Student: The target is an HNH endonuclease: MTAGREDETGGPISGGPIDFDRLAVIRERFATDDRFTEVNDQPSFAPERLVCQYDRRLYPDRVQSARLEIVWFESGDFSLHYHETHETGAFNHRWDRHPSGHNTRDHIHPGPEAPTPGDDTTHPTDWRDVLSMALSEIDDRQRGFWIR

The starting minibinder is: VRVEDELDRRYLFEFDGRRISVFVLLENGRLVYHVRDADEEEQLDVAERPIPDTREGVDREARRLARRARRRQAQ

Backbone model:
């Protein structure tokens, strides 16, 4: 165990108050994006995160579904989780900004397993650029299924 | 800004890969913290507290309750 700590209760603090206004702006932006077939708050009555379902036509049949899950905090911290369900497995990739015992505040947990520890990085400062970065990387992966 | 004016606050915390949410309401002059497992959508705890002097007090108590609930799940 890389961290070697048994006391995870006092470890790095991840999370905090949800930035509802930011999530609402993101929802409005993504609701008209043709990549997604659904963009929903979860839970709908008390939104904590945004779940964006990708259009399956962007993927070969072996990929049964794909989604992007977005959490944004009032501190400016965030978690973006891209997930694909396959017939025989999954693909998971995360872009994070939050305190970590294993990584710098900005880091990723690269696909397909999104391991911990992840890889240290520097994400864009502006939230719009963070989302554009993640969407662009997902677009590249999607095109990769078809380009040979 | 008074703490009462910030009462529709929701929190999401992650401990050991498990997500815990806290929803804070004002009821009868006290704050009520509803602590839930965000992934299973299961209530884990309900706690009532006096209104703290600062917003940071609400944030701190929400975090503390979430951490406690996670530890109880893990036992």
């Amino acid at each position: 165990m890389t961290a070697g700590r048994e006391d995870e209760t006092g470890g790095p603090i991840s999370g905090g108050p949800i930035d509802f206004d930011r999530l609402a702006v993101i929802r409005e932006r993504f609701a008209t994006d043709d990549r997604f077939t659904e963009v929903n708050d979860q839970p709908s009555f008390a939104p904590e995160r945004l779940v964006c379902q990708y259009d399956r036509r962007l993927y070969p049949d072996r990929v049964q579904s794909a989604r992007l899950e977005i959490v944004w905090f009032e501190s400016g911290d965030f978690s973006l989780h891209y997930h694909e369900t396959h017939e025989t497995g999954a693909f998971n990739h995360r872009w994070d900004r939050h305190p970590s015992g294993h990584n710098t505040r900005d880091h990723i947990h690269p696909g397909p397993e999104a391991p911990t520890p992840g890889d240290d990085t520097t994400h864009p400062t502006d939230w719009r650029d963070v989302l554009s970065m993640a969407l662009s990387e997902i677009d590249d992966r999607q095109r990769g299924f078809w380009i040979r | 800004v008074r703490v009462e004016d910030e009462l529709d606050r929701r929190y999401l915390f992650e401990f050991d890969g498990r997500r815990i949410s806290v929803f804070v309401l004002l009821e009868n002059g006290r704050l009520v913290y509803h602590v839930r497992d965000a992934d299973e959508e299961e209530q884990l705890d309900v706690a009532e507290r006096p209104i703290p002097d600062t917003r940071e007090g609400v944030d701190r108590e929400a975090r503390r309750l979430a951490r406690r609930a996670r530890r109880r799940q893990a036992q």

Tutor: All structures and binding effects here are computed by a model rather than measured.

Student: Is there any binding penalty from p.Leu12Ser + p.Arg67Ser in the binder?

Tutor: Yes, a penalty is predicted. Leu12, in the binder's first strand, makes a backbone hydrogen bond with target Gly16 and rests against target Ile18 and Val71, while Arg67, in the binder's helix, meets target Thr9. The mutant cannot be placed reliably on the target. Serine may be too small to fill either space, but the two effects cannot be separated. The starting design remains the template, the best design so far on which each mutant is built.

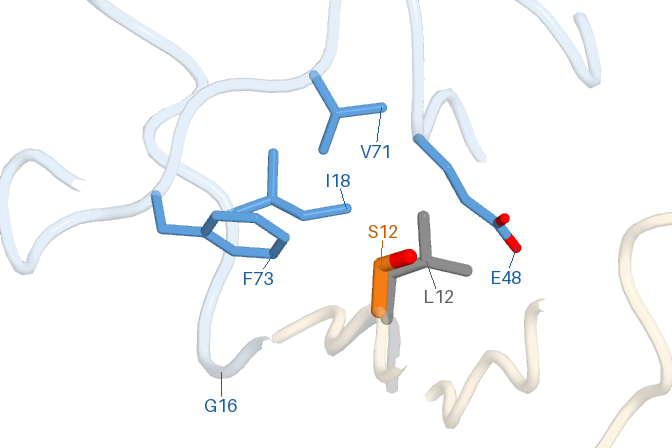
Binder p.Leu12Ser, with the old side chain in gray, the new one in orange, and target Gly16, Ile18, Glu48, Val71 and Phe73 in blue. In every panel, a dashed line is a polar contact in that particular model; a bond that most other predictions lack is treated as absent in the text.

Student: Does p.Phe15Ile weaken or strengthen the association with the target?

Tutor: It is predicted to strengthen it. Phe15, in the binder's first strand, has no consistent partner, whereas isoleucine settles against target Ile13. Binder Phe13 and Arg67 now reach that residue too, and Arg67 gains a hydrogen bond to the backbone of target Gly11. The smaller, branched side chain seems to let a hydrophobic cluster close. This mutant becomes the template.

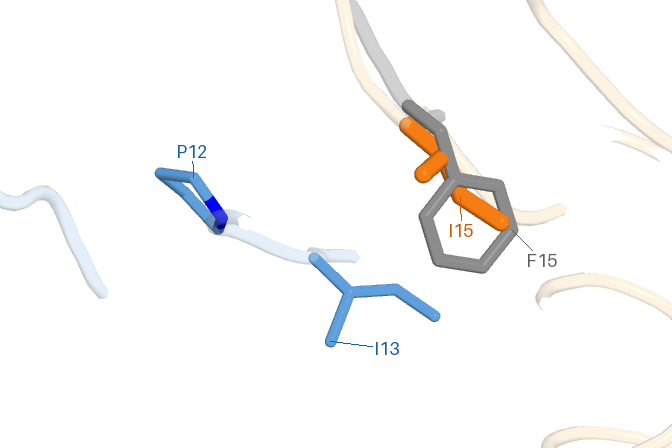
Binder p.Phe15Ile beside target Pro12 and Ile13.

Student: How does p.Arg63Glu alter the way the binder recognises the target?

Tutor: Predicted recognition is about the same. Either side chain at this helix position lies against target Ile13, and glutamate adds a salt bridge with target Arg5. Binder Arg10 picks up target Pro47, while binder Phe13 loses target Gly15. Charge appears to matter little here, and the template is kept.

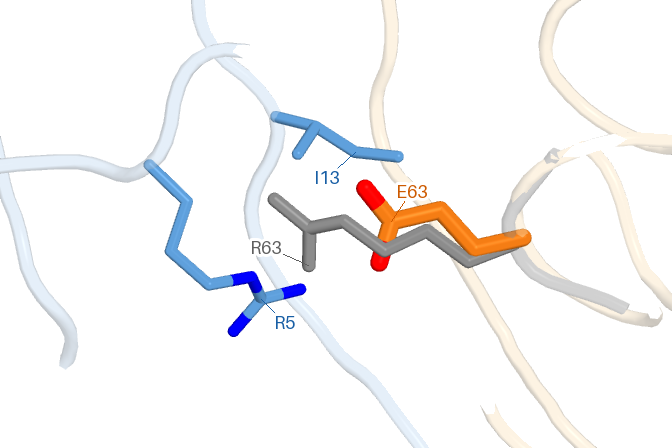
Binder p.Arg63Glu with target Arg5 and Ile13.

Student: Does p.Ala38Lys + p.Glu41Gln carry any binding penalty?

Tutor: Yes, the model gives it one. Binder Ala38, in a loop, only grazes target Glu48 and Arg49, and binder Glu41, in the fourth strand, hardly reaches target Gln42. The mutant has no dependable bound structure, and such faint contacts do not explain the loss. Neither replacement is retained.

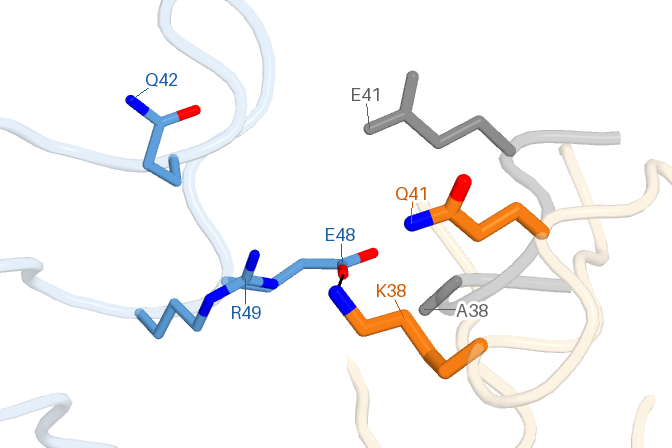
Binder p.Ala38Lys + p.Glu41Gln near target Gln42, Glu48 and Arg49.

Student: Is the association weaker or stronger with p.Tyr11Phe?

Tutor: Neither, as modelled. Both rings at this first-strand position cover target Gly16 and Pro17, which suggests the hydroxyl is dispensable. Binder Arg10 and Phe23 gain contacts with target Pro47 and Ala46, respectively, without clear benefit. The template keeps Tyr11.

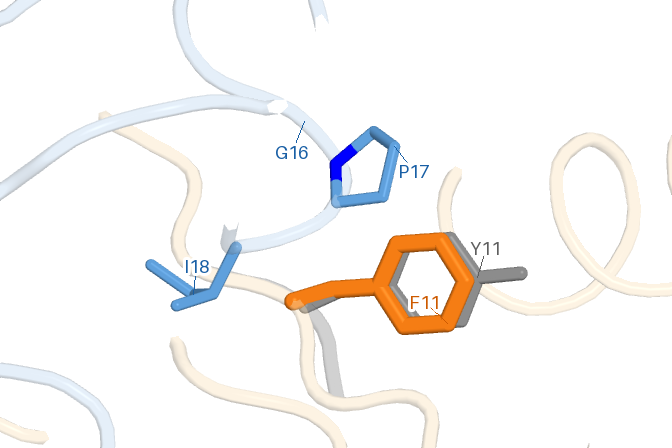
Binder p.Tyr11Phe alongside target Gly16, Pro17 and Ile18.

Student: What does p.Arg9His + p.Phe13Ser do to recognition?

Tutor: It is predicted to become far worse. In the template's first strand, Arg9 leans on target Pro17 and forms a salt bridge with target Glu74, while Phe13 covers target Ile13, Gly15 and Gly16. The mutant's placement is uncertain. A shorter, mostly neutral histidine would struggle to keep the salt bridge, and serine lacks the ring's broad surface, so either could contribute. The template stands.

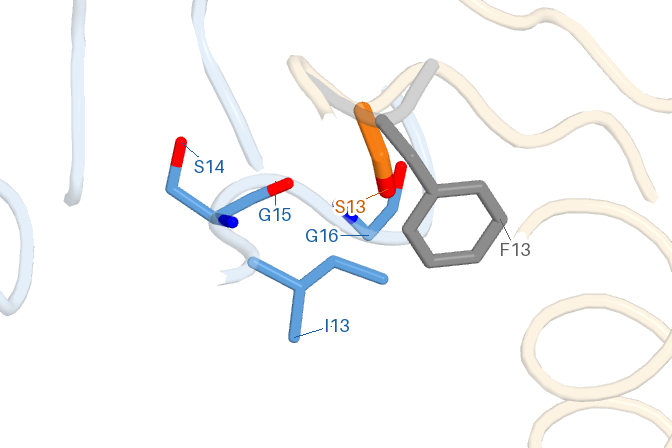
Binder p.Phe13Ser, overlaid on the template's pose, with target Ile13, Ser14, Gly15 and Gly16.

Student: Any cost to binding from p.Asp8Pro + p.Arg63Glu?

Tutor: None; the prediction is a bonus. Binder Asp8, in a loop, just brushes target Phe20, and proline has no regular contact. Binder Glu63 stays against target Ile13, and binder Arg10 gains packing with target Ile18 and Pro47. Since p.Arg63Glu alone makes little difference, the proline probably matters, alone or with it, perhaps by stiffening the loop before the first strand. Both replacements enter the template.

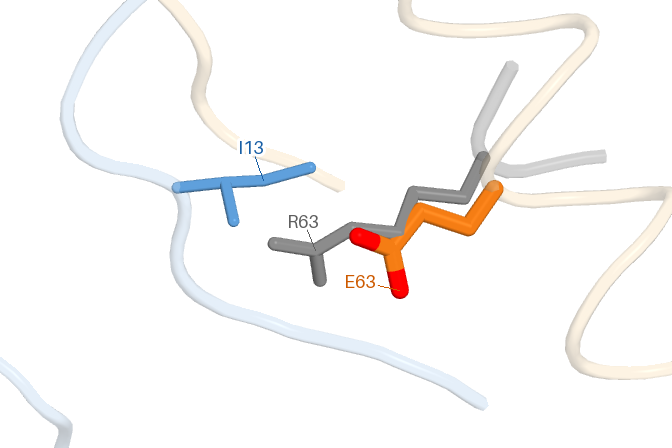
Binder p.Arg63Glu next to target Ile13.

Student: Does p.Phe13Val loosen or tighten the association?

Tutor: It loosens it greatly in the model. The binder's ring spans target Ile13 and Gly16, whereas valine only skims that stretch, and binder Arg10 loses its packing against target Ile18. Valine is hydrophobic and suits a strand, so the likely problem is reach: glycines have no side chain to offer, and the binder must supply the bulk. Phe13 stays.

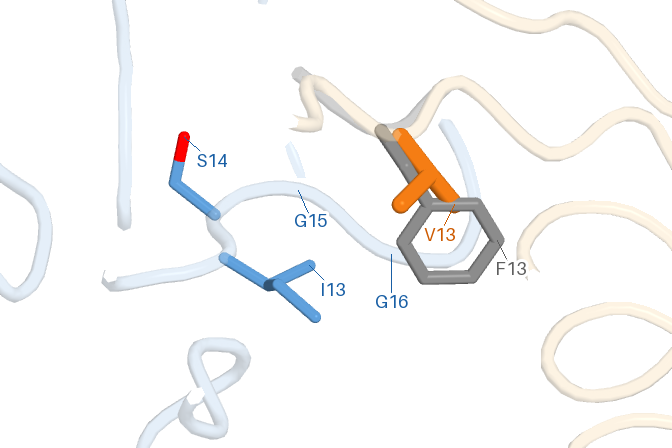
Binder p.Phe13Val opposite target Ile13, Ser14, Gly15 and Gly16.

Student: How does recognition respond to p.Arg10Phe + p.Phe13Leu?

Tutor: Computed recognition worsens. Binder Phe10 keeps arginine's contacts with target Ile18, Ala46 and Pro47 and adds target Phe20. Binder Leu13 still meets target Ile13 and Gly16, but binder Arg19 loses its salt bridge with target Glu69. The contacts do not settle which replacement is responsible, and both are dropped.

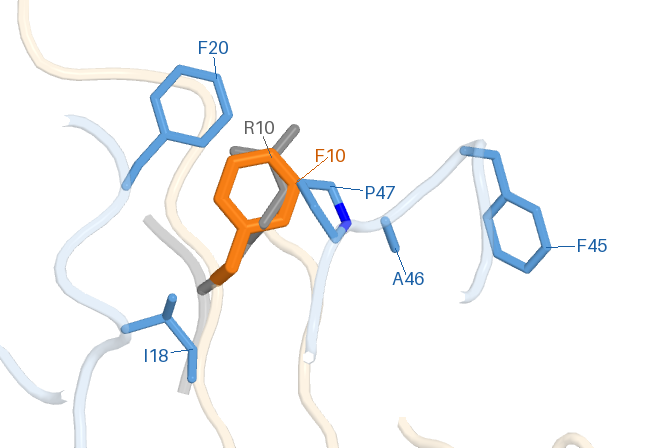
Binder p.Arg10Phe among target Ile18, Phe20, Phe45, Ala46 and Pro47.

Student: Is there a binding penalty for p.Arg67Asn?

Tutor: Yes, one is expected. From the binder's helix, Arg67 hydrogen-bonds to the backbone of target Gly11 and lies along target Ile13. Asparagine loses the bond and scarcely reaches Ile13, which also loses contact with binder Phe13. A short polar side chain seems a poor cover for this hydrophobic spot. The template keeps Arg67.

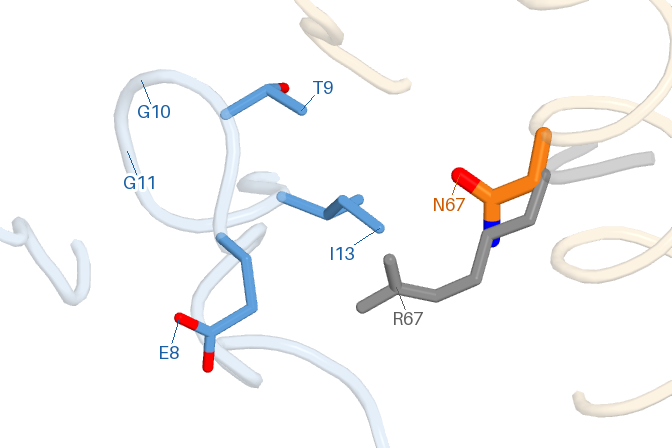
Binder p.Arg67Asn with target Thr9, Gly10, Gly11 and Ile13.

Student: Does the p.Arg10Trp + p.Asp16Pro mutant associate more weakly or more strongly?

Tutor: Far more weakly, by prediction. Binder Trp10 keeps the backbone hydrogen bond with target Ile18 and the contact with Ala46, but trades packing on target Ile18 and Pro47 for Phe20. In the binder's loop, Asp16 grazes target Pro12, while proline finds no lasting partner. The bulky tryptophan may fit badly, or proline may strain the turn. Neither is carried forward.

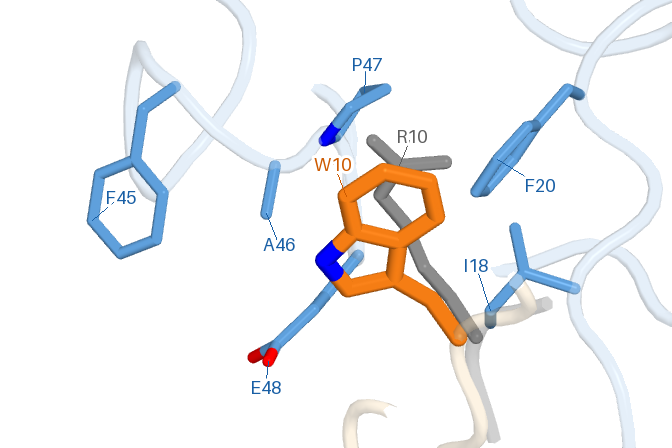
Binder p.Arg10Trp near target Ile18, Phe20, Ala46 and Pro47.

Student: How does p.Arg67Leu affect recognition?

Tutor: It is essentially unchanged in the model. Like asparagine, leucine gives up the hydrogen bond to target Gly11, and binder Phe13 again loses target Ile13. Unlike asparagine, leucine itself still sits against Ile13. That suggests nonpolar contact matters more here than the hydrogen bond, and arginine's long carbon stem can provide it too. The template is unchanged.

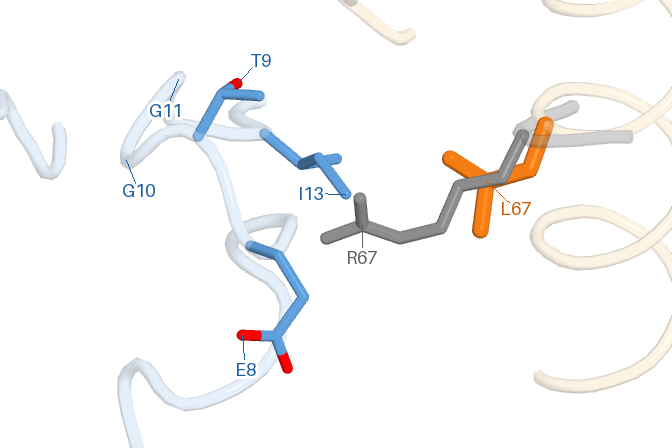
Binder p.Arg67Leu with target Thr9, Gly10, Gly11 and Ile13.

Student: Any binding penalty from p.Arg10Trp + p.Ala38Glu?

Tutor: Yes, a computed penalty. Here binder Trp10 keeps arginine's contacts and adds target Phe20 and Glu48. Binder Glu38 forms a salt bridge with target Arg49 but also sits against the negative target Glu48, and binder Arg19 loses its bridge to target Glu69. Crowding or repulsion could outweigh the added contacts. Both replacements are left behind.

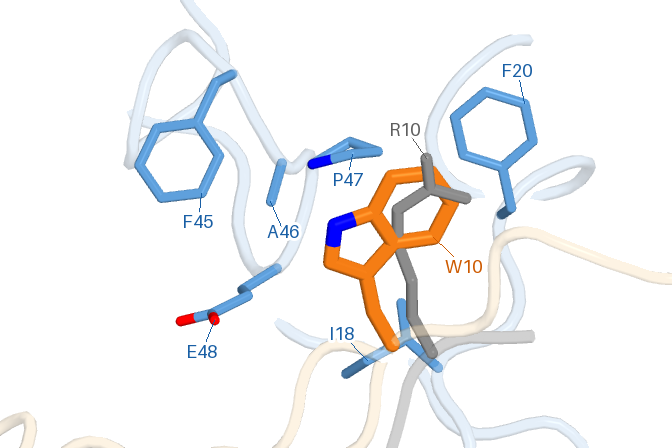
Binder p.Arg10Trp among target Ile18, Phe20, Ala46, Pro47 and Glu48.

Student: Does p.Ile15Val weaken or strengthen the association?

Tutor: It is predicted to do neither. Valine touches target Ile13 as isoleucine does, so a compact, branched hydrophobic residue appears sufficient, even one carbon smaller. Ile15 remains in the template.

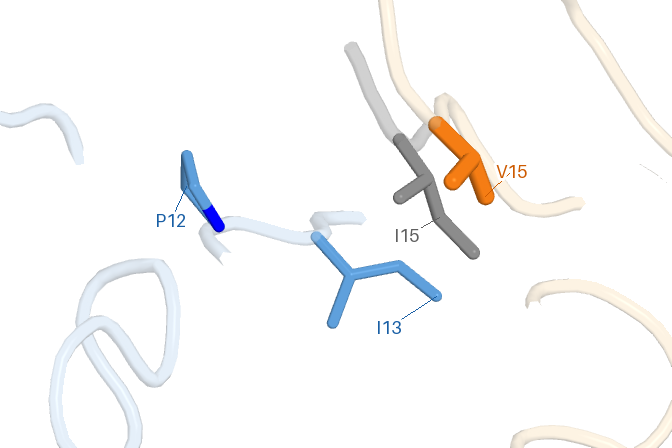
Binder p.Ile15Val beside target Pro12 and Ile13.

Student: How does p.Arg10Ala + p.Arg19His change recognition?

Tutor: Predicted recognition improves. Binder Ala10 keeps both the backbone hydrogen bond and the packing with target Ile18, exchanging target Ala46 and Pro47 for Phe20. In the binder's second strand, His19 has no consistent contact, so a salt bridge with target Glu69 disappears, but so does a positive charge near target Arg49. Binder Leu12 also gains target Phe73. Less bulk, less repulsion or both may help. The pair joins the template.

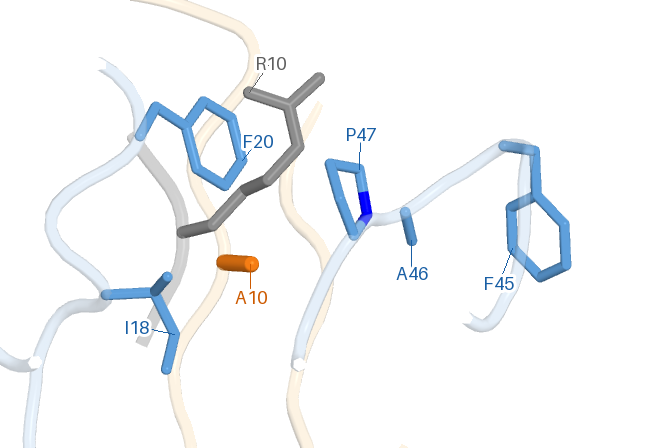
Binder p.Arg10Ala with target Ile18, Phe20, Ala46 and Pro47.

Student: Does binding pay any price for p.Phe23Tyr?

Tutor: None; the model shows a gain. This second-strand ring stays against target Phe45 and Ala46, reaches target Pro43 and hydrogen-bonds to target Glu48. Binder Pro8 now meets Phe45 and Ala46, and binder Ala10 meets Glu48, although Glu48 loses packing with binder Ser21 and a salt bridge with binder Arg36. The hydroxyl plausibly secures the ring at the polar edge of a hydrophobic patch. This becomes the template.

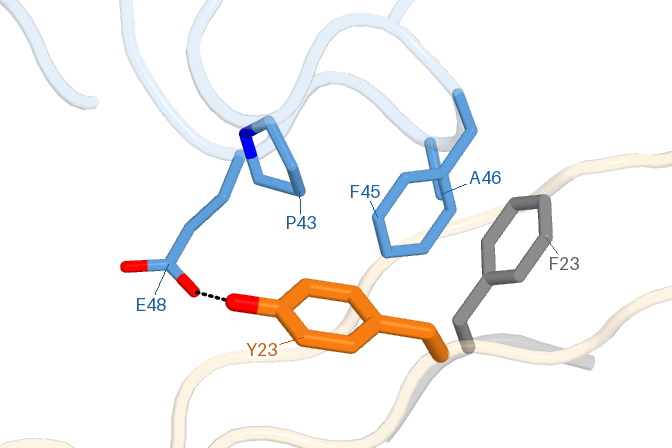
Binder p.Phe23Tyr beside target Pro43, Phe45, Ala46 and Glu48.

Student: Is the association weakened or strengthened by p.Tyr23Asp + p.Glu63Phe?

Tutor: Greatly weakened, according to the prediction. Binder Asp23 keeps target Ala46 but loses Pro43 and Phe45, and puts a negative charge near target Glu48 in place of a hydrogen bond. The contacts just gained by binder Pro8 and Ala10 vanish. Binder Phe63 still rests on target Ile13, so aspartate is the likelier cause, though it is not tested alone. The template is kept.

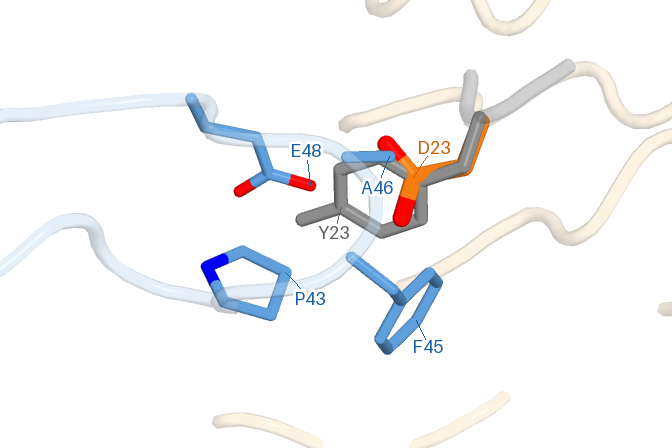
Binder p.Tyr23Asp beside target Pro43, Phe45, Ala46 and Glu48.

Student: Which design comes out best overall?

Tutor: The one carrying p.Asp8Pro + p.Arg10Ala + p.Phe15Ile + p.Arg19His + p.Phe23Tyr + p.Arg63Glu. Its predicted binding is far better than the starting design's, and its interface is modelled with confidence. Its sequence is: VRVEDELPRAYLFEIDGRHISVYVLLENGRLVYHVRDADEEEQLDVAERPIPDTREGVDREAERLARRARRRQAQ

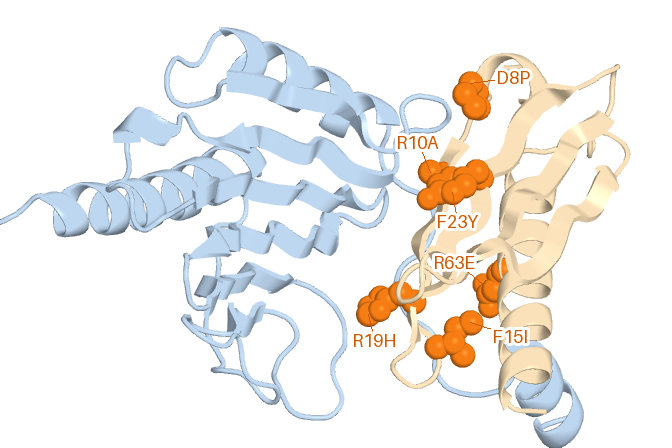
The whole final complex, with the target in pale blue, the binder in pale orange and side chains that differ from the start as orange spheres.

Student: What does this target want from a binder?

Tutor: The predictions favor a strand that pairs its backbone with target Ile18, Gly16 and Ser14 through binder positions 10, 12 and 14. Along that strand they favor a ring at 11, leucine at 12, phenylalanine at 13 and isoleucine or valine at 15. Target Ile13 is best surrounded by nonpolar surface, including arginine or leucine at binder position 67. Tyrosine at binder position 23 suits target Phe45, Ala46 and Glu48. The best design also has Pro8, combines Ala10 with His19, and keeps salt bridges from Arg9 and Arg55 to target Glu74.

The predictions disfavor shrinking binder Phe13 or putting a short polar residue at 67. On the less certain evidence of paired replacements, they also argue against large rings at binder position 10, serine at 12, and acidic side chains close to target Glu48.